Designing a nanobody against a Bacillales flagellar protein

The target is a flagellar protein from Bacillales, or possibly one domain of it. Its binding site combines strands and loops near the N terminus, a helical face of hydrophobic residues and lysines, and charged loop residues further along the chain.

Target sequence: MMDIFNCPSCNSLFVMTKFRDVCDACYKEEEAKYDKVYAYIRKKINRTASMMQVVKDTGVEEILIIKFVKTGKLRISQFPNLGIPCEKCGTQIKSGRLCDNCGDSLRADLQAFEDEERRLTENLGNDKKNTYYMKDNQEG

Starting nanobody: EVQLVESGGGLVQAGGSLRLFCAASGFTIRLAHVAWLRQAPGKRREWVALINFFGKLNYADSVKDRFTISRDNAKNTVSLQMNSLKPEDTAIYFCARWGFGLPPLWGQGTQVTVSS

In silico complex, binder last:
């Protein structure tokens, strides 16, 4: 699959891949920023740094550090004062998208939906299982 | 389910305005690059506007100063305000997102028709 996009950082045309969301030049700049963050936090004196301290001392934008964590490039589980926000509630977590609470809530909602779908399937003979969350009737 | 749904298209006279919306489900729009593209009948899909996850904006020269892309994190949407519309703006408008290790995702499109 080849998708040609404008680079979101510099507007140059590039081919997006699973591993590249910016052009090569901007990717190299991101790699340099990753190296700064990694060199900073691996020092024992900086092991307890907060996100604010990392941003201040490296000059690397917080959202880019969040990108490094979410893409698996930077692992922060061993750093007591680093975290990334839960996408729903903002609670600090070490990896993934949702904290345990929001993940549990989503699973409960999905279980209730699946139970209702099973009940309706038994009554209506539904051969099109559609998972949607909205009240809208904009099914494709 | 992860999807993008465009809305707000329709028929408008030249010089008029429309506002398109791209609603995200199953992911956080703030943690993505989002673009609007368009495709007129018989033509290649072309880039229109982009907002990156830092909030930096970029526009195609053909729509600069007439179109405005914006993001509403609370509603998990990106919108495209289109002013001073011309017949050549007639197209199906698509939103797309990528980045943060996510594969590209496209909406199904919304028709914009500008009559003279």
């Amino acid at each position: 699959m080849m998708d040609i996009f404008n680079c979101p950082s510099c507007n140059s045309l590039f081919v997006m891949t699973k591993f590249r969301d910016v052009c090569d030049a901007c990717y190299k700049e991101e790699e340099a920023k990753y190296d700064k963050v990694y060199a900073y936090i691996r020092k024992k004196i900086n092991r307890t740094a907060s996100m604010m301290q990392v941003v201040k001392d490296t000059g690397v934008e917080e959202i880019l550090i969040i990108k490094f964590v979410k893409t698996g490039k930077l692992r922060i589980s061993q750093f007591p004062n680093l975290g990334i926000p839960c996408e729903k509630c903002g609670t600090q977590i070490k990896s993934g998208r949702l904290c345990d609470n929001c993940g549990d809530s989503l699973r409960a909602d999905l279980q209730a939906f699946e139970d209702e779908e099973r009940r309706l399937t038994e009554n209506l003979g539904n051969d099109k299982k559609n998972t949607y969350y909205m009240k809208d009737n904009q099914e494709g | 389910e992860v999807q993008l749904v465009e809305s707000g298209g329709g028929l408008v006279q030249a010089g008029g305005s429309l506002r398109l919306f791209c609603a995200a489900s199953g992911f956080t729009i703030r943690l993505a690059h989002v673009a609007w593209l368009r495709q007129a009948p018989g033509k290649r899909r072309e880039w229109v506007a982009l907002i990156n996850f830092f909030g930096k904006l970029n526009y195609a020269d053909s729509v600069k100063d007439r179109f405005t892309i914006s993001r509403d994190n609370a509603k998990n949407t990106v919108s495209l305000q289109m002013n001073s519309l011309k017949p050549e703006d007639t197209a199906i408008y698509f939103c797309a997102r990528w980045g943060f290790g996510l594969p590209p995702l496209w909406g199904q499109g919304t028709q914009v028709t500008v009559s003279s």

All structures and changes in binding described here are computed predictions, with none measured in the lab. Numbering is sequential along each chain and follows no antibody scheme. Each round mutates the parent, the best design so far.

Binder Lys56 in CDR2 hydrogen-bonds to the backbone of target Ser9, while Gly99 in CDR3 grazes target Asp21. Does K56R+G99S weaken or strengthen the binder's grip? It is predicted to weaken it. No reliable pose emerges, so contacts cannot show which mutation is responsible.

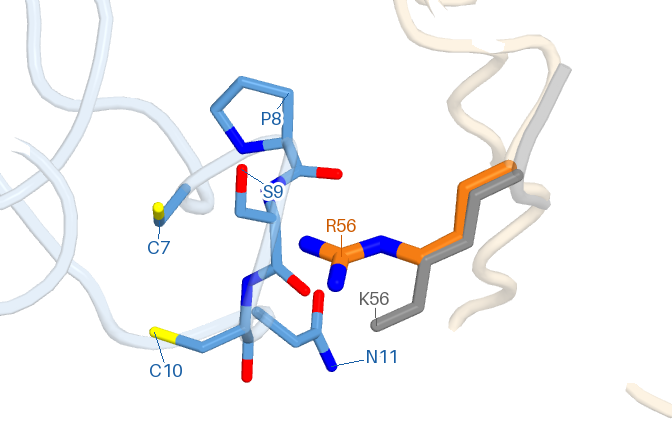
K56R is overlaid on the parent's pose near target Ser9, with the old side chain gray, the new one orange and target residues blue. Throughout, dashed lines are the polar contacts of just the one model drawn; only those that persist from model to model count as bonds in the text.

Binder Leu50 in CDR2 rests against target Pro8. Does L50W gain or lose affinity compared with the parent? It loses predicted affinity. The variant's placement is uncertain, but tryptophan may be too bulky for a spot that accommodates leucine.

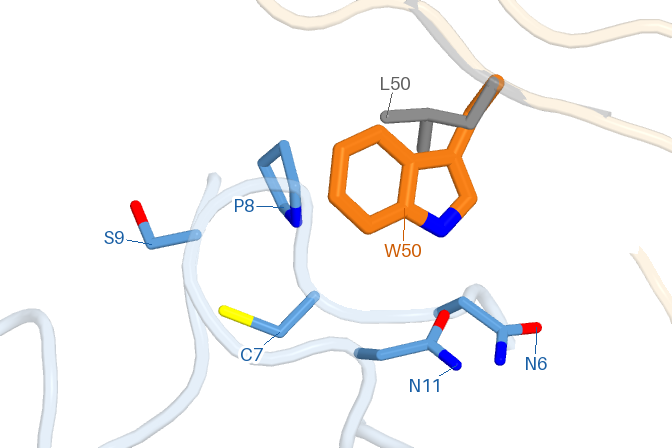
L50W is overlaid on the parent's pose beside target Pro8 and Asn11.

Binder Gly26 in CDR1 makes a backbone hydrogen bond to target Arg97, and Asn52 in CDR2 lies against target Pro8 and bonds to its backbone. Does binding get worse or better with G26T+N52R? Worse, the prediction says. There is no dependable pose, though a long arginine may be unable to reproduce asparagine's close hydrogen bond, and threonine may strain a bend that glycine allows.

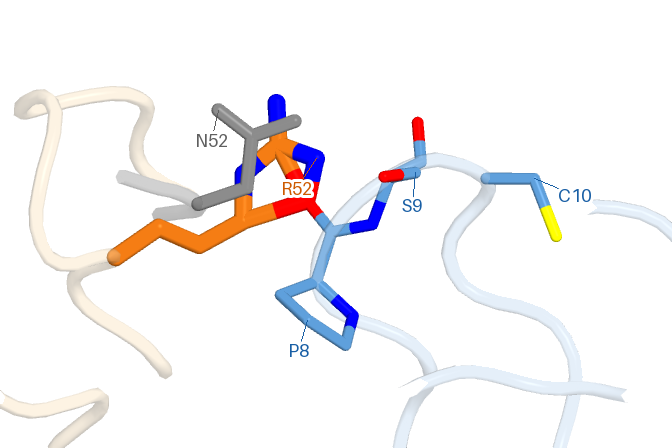
N52R is shown with target Pro8, Ser9 and Cys10.

Binder Thr28 in CDR1 touches and hydrogen-bonds to target Glu87, and Gly99 brushes target Asp21. Is T28K+G99Q beneficial, detrimental or neutral? It is predicted to be strongly detrimental, and the complex is poorly defined. Lysine might seem a natural partner for glutamate, but any attraction could be outweighed by glutamine crowding CDR3.

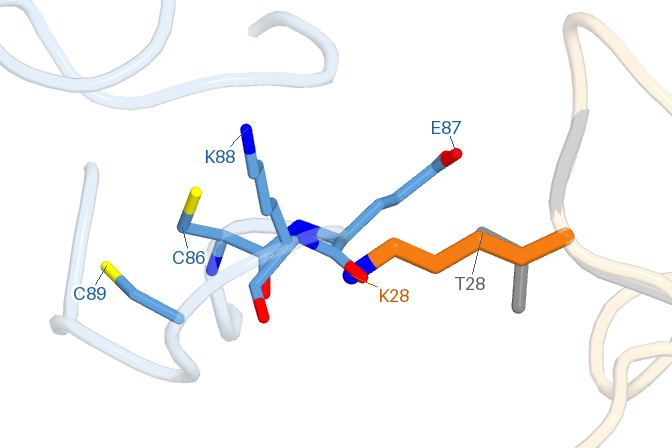
T28K is overlaid on the parent's pose near target Glu87 and Lys88.

Binder Leu31 in CDR1 nestles among target Ile63, Lys70 and Glu87. Is L31S predicted to be the better binder? No, it is predicted worse, with no trustworthy pose. Small, polar serine probably cannot cover the nonpolar surface that leucine buries.

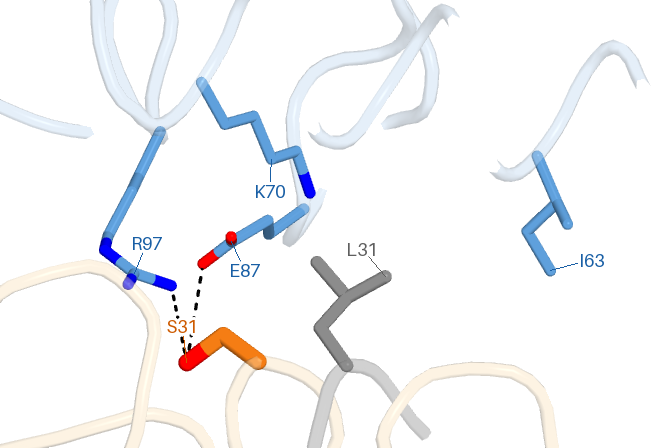
L31S is shown with target Ile63, Lys70 and Glu87.

Binder Ala32 in CDR1 has no steady target contact, while Phe100 in CDR3 lies on target Ile66, Lys67 and Lys70. Does A32R+F100M weaken or strengthen the grip? It greatly strengthens the predicted grip, and this variant becomes the parent. Arg32 forms a salt bridge with target Glu87. Met100 keeps the helix contacts and adds a backbone hydrogen bond to target Asp21. Both charge pairing and a more flexible hydrophobic side chain may help, but their contributions cannot be separated.

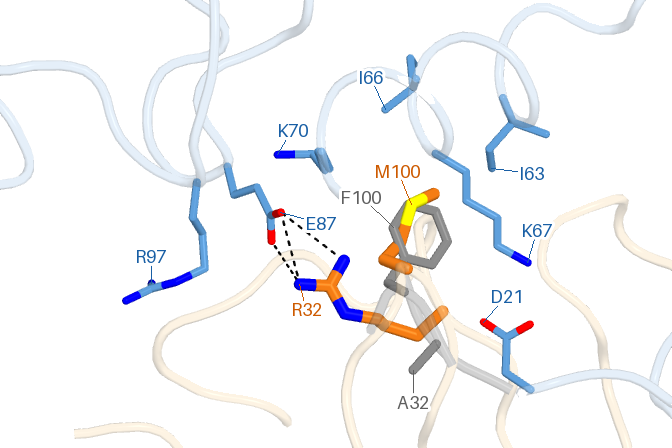
A32R+F100M is shown with target Asp21, Ile66, Lys67, Lys70 and Glu87.

In this new parent, binder Leu50 still rests on target Pro8. Does L50W gain or lose affinity here? It loses a great deal of predicted affinity. Trp50 keeps the Pro8 contact and even hydrogen-bonds to target Asn11, so the contacts alone do not explain the loss. Excess bulk would fit the results in both parents.

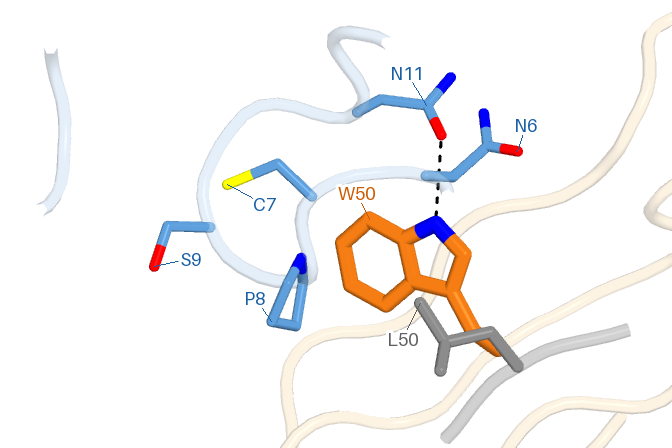
L50W is shown with target Asn6, Pro8 and Asn11.

Binder Phe27 in CDR1 skims target Glu87 and Arg97, while Thr28 lies against Glu87, with hydrogen bonds involving each residue's backbone. Does binding get worse or better with F27L+T28P? It is expected to get worse. Leu27 reaches target Leu98, and Pro28 touches Glu87 without those bonds. Target Arg97 trades its bond to binder Gly26 for contacts with Met100 and Leu102, and Met100 leaves target Lys70. Proline's lack of a backbone NH may contribute to this rearrangement.

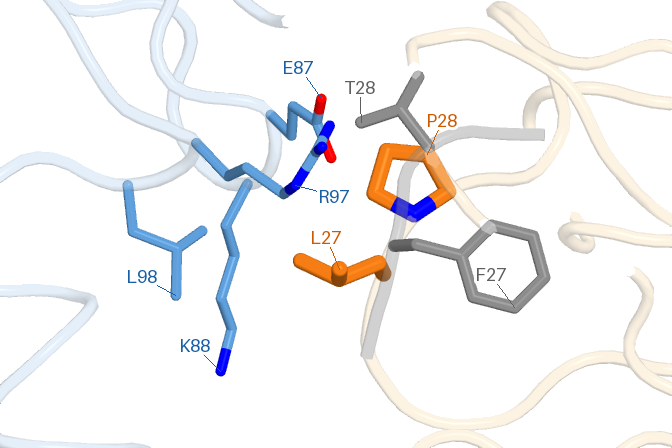
F27L+T28P is shown with target Glu87, Arg97 and Leu98.

Binder Asn52 bonds to the backbone of target Pro8, and neighboring Phe53 leans on target Ile63 and Lys67. Which label fits N52D+F53K: beneficial, detrimental or neutral? Detrimental, by a large predicted margin, with no clear pose. Aspartate's side chain cannot donate a hydrogen bond, and lysine brings positive charge toward Ile63 and Lys67, so either could be responsible.

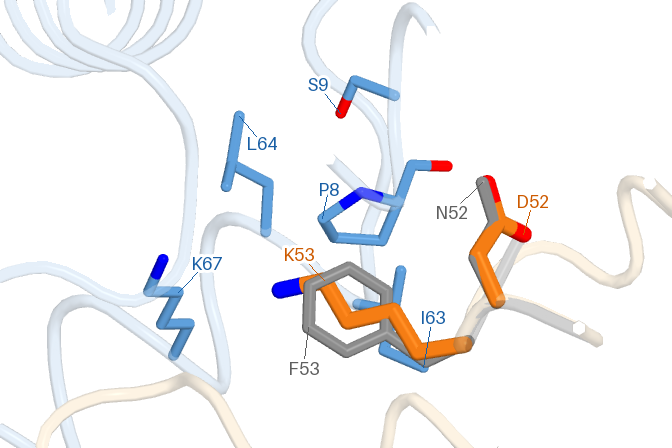
N52D+F53K is overlaid on the parent's pose near target Pro8, Ile63 and Lys67.

Binder Trp98 in CDR3 sits among target Phe5, Pro8, Met16 and Asp21, hydrogen-bonding to the Asp21 backbone. Is W98F predicted to be the better binder? No, it is predicted far worse and cannot be placed reliably. Phenylalanine is smaller and has no ring NH, which suggests that an aromatic ring alone is not enough here.

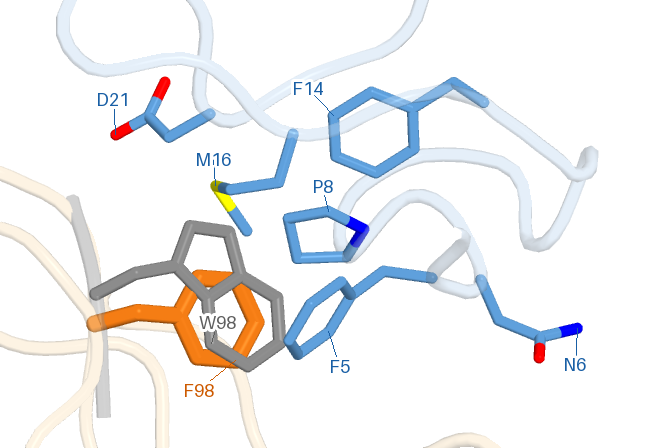
W98F is shown with target Phe5, Pro8, Met16 and Asp21.

Binder Thr28 hydrogen-bonds with target Glu87, and Gly99 only just reaches target Asp21. Does T28N+G99N weaken or strengthen the grip? It sharply weakens the modelled grip, leaving the pose unresolved. Serine, glutamine and asparagine at position 99 have all accompanied losses, so CDR3 may need glycine's small size or flexibility, although each came with another mutation.

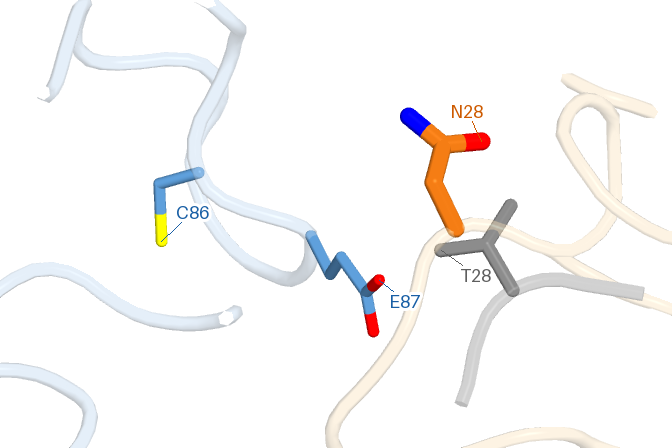
T28N is shown with target Cys86 and Glu87.

Binder Pro104 in CDR3 shares target Phe5 and Met16 with Trp98, which also contacts target Pro8 and Asp21. Does W98K+P104L gain or lose affinity? It is predicted to lose heavily, and no firm pose emerges. Placing a charge in tryptophan's largely nonpolar niche is a plausible cause, while the effect of Leu104 remains unknown.

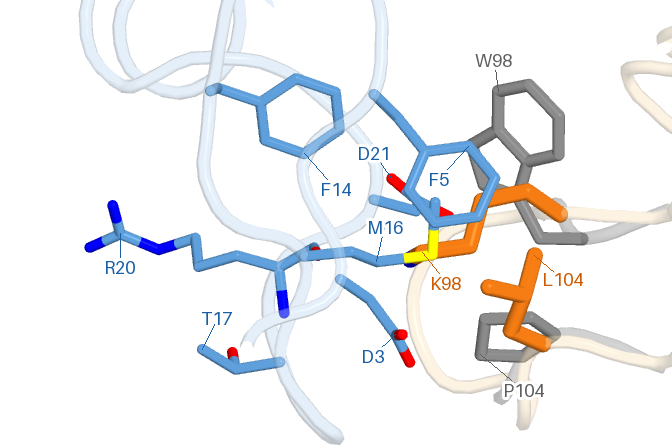
W98K+P104L is overlaid on the parent's pose near target Phe5, Met16 and Asp21.

Binder Thr28 bonds with target Glu87, and Pro104 lies against target Phe5 and Met16. Does binding get worse or better with T28A+P104V? Better, according to the prediction, and both mutations are carried forward. Ala28 still touches Glu87 and bonds to it through its own backbone, suggesting that threonine's hydroxyl is dispensable. Val104 meets the same partners as proline and may fit them more closely, but neither mutation can take sole credit.

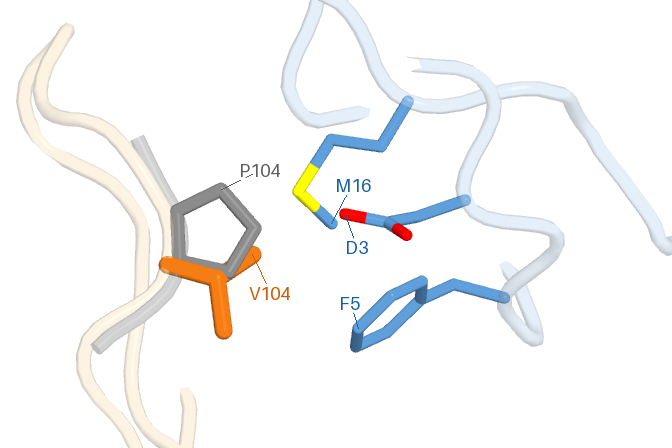
P104V is shown with target Asp3, Phe5 and Met16.

Binder Leu102 in CDR3 has no lasting contact with the target. Is L102E beneficial, detrimental or neutral? It is predicted to be beneficial, and the variant becomes the parent. Glu102 also finds no steady partner, and binder Met100 loses its backbone bond to target Asp21, so the contacts do not explain the gain.

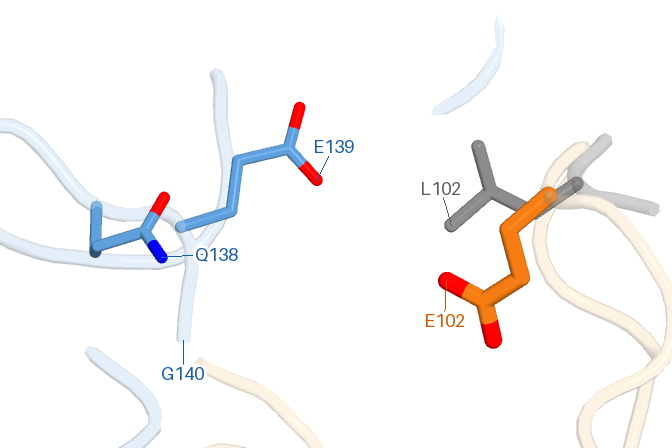
L102E is shown with target Gln138, Glu139 and Gly140.

Binder Met100 lies across target Ile66, Lys67 and Lys70. Is M100K predicted to be the better binder? No, it is predicted far worse, without a convincing pose. Methionine and phenylalanine can both rest on the hydrocarbon stems of the target's lysines, whereas another lysine is probably repelled by their charged tips.

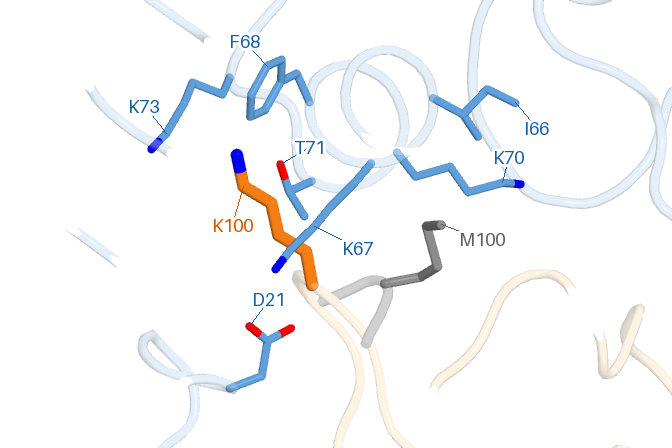
M100K is overlaid on the parent's pose near target Ile66, Lys67 and Lys70.

Binder Arg32 forms a salt bridge with target Glu87, and Asn58 in CDR2 touches target Asn11. Does R32Y+N58T weaken or strengthen the grip? Neither: the predicted grip is essentially unchanged, and the parent is kept. Tyr32 lies against Glu87 and hydrogen-bonds to it, while Thr58 scarcely reaches Asn11. Tyrosine's contacts may substitute for the salt bridge.

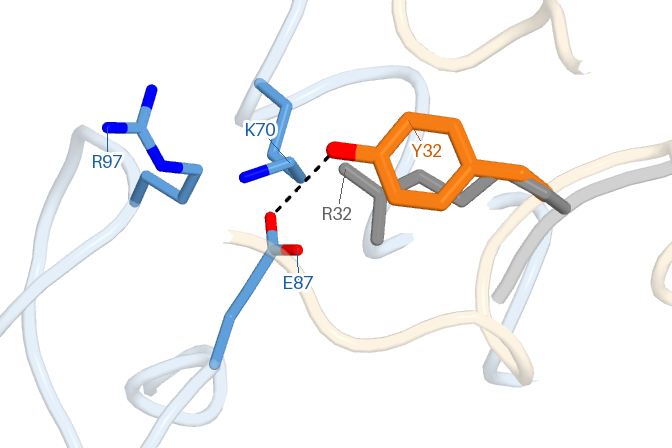
R32Y is shown with target Lys70, Glu87 and Arg97.

The best design overall carries T28A+A32R+F100M+L102E+P104V. It has a confidently modelled interface and is predicted to bind far better than the starting nanobody.

Final sequence: EVQLVESGGGLVQAGGSLRLFCAASGFAIRLRHVAWLRQAPGKRREWVALINFFGKLNYADSVKDRFTISRDNAKNTVSLQMNSLKPEDTAIYFCARWGMGEPVLWGQGTQVTVSS

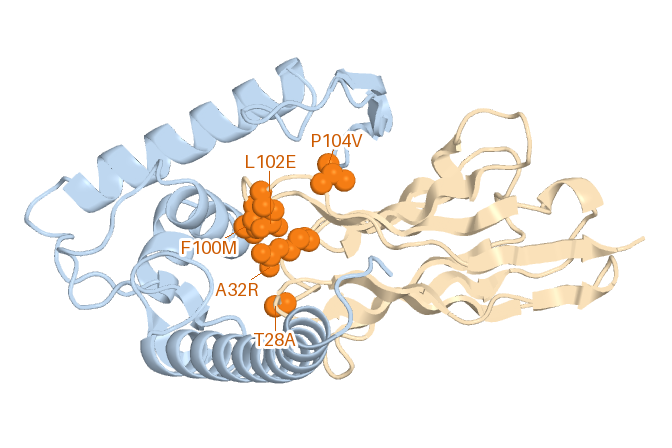
The final complex is shown with the target pale blue, the binder pale orange and the side chains that differ from the start as orange spheres.

On the target's N-terminal patch, the predictions favor tryptophan at binder position 98, covering Phe5, Pro8 and Met16 while bonding to the Asp21 backbone. Around it, they support a modest hydrophobic residue at 50, a short hydrogen-bond donor at 52, glycine at 99 and valine at 104, though the last three rest on paired mutations. The target's helical face appears to want nonpolar partners, supplied by binder Leu31, Phe53, Phe54 and Met100. Target Glu87 is served by a backbone hydrogen bond from position 28 and by arginine, or perhaps tyrosine, at 32. Glutamate is favored over leucine at 102 for unclear reasons.

The predictions argue against tryptophan at 50, serine at 31, phenylalanine at 98 and lysine at 100. With less certainty, they also discourage proline at 28, charged residues at 52, 53 or 98, and replacing the glycine at 99.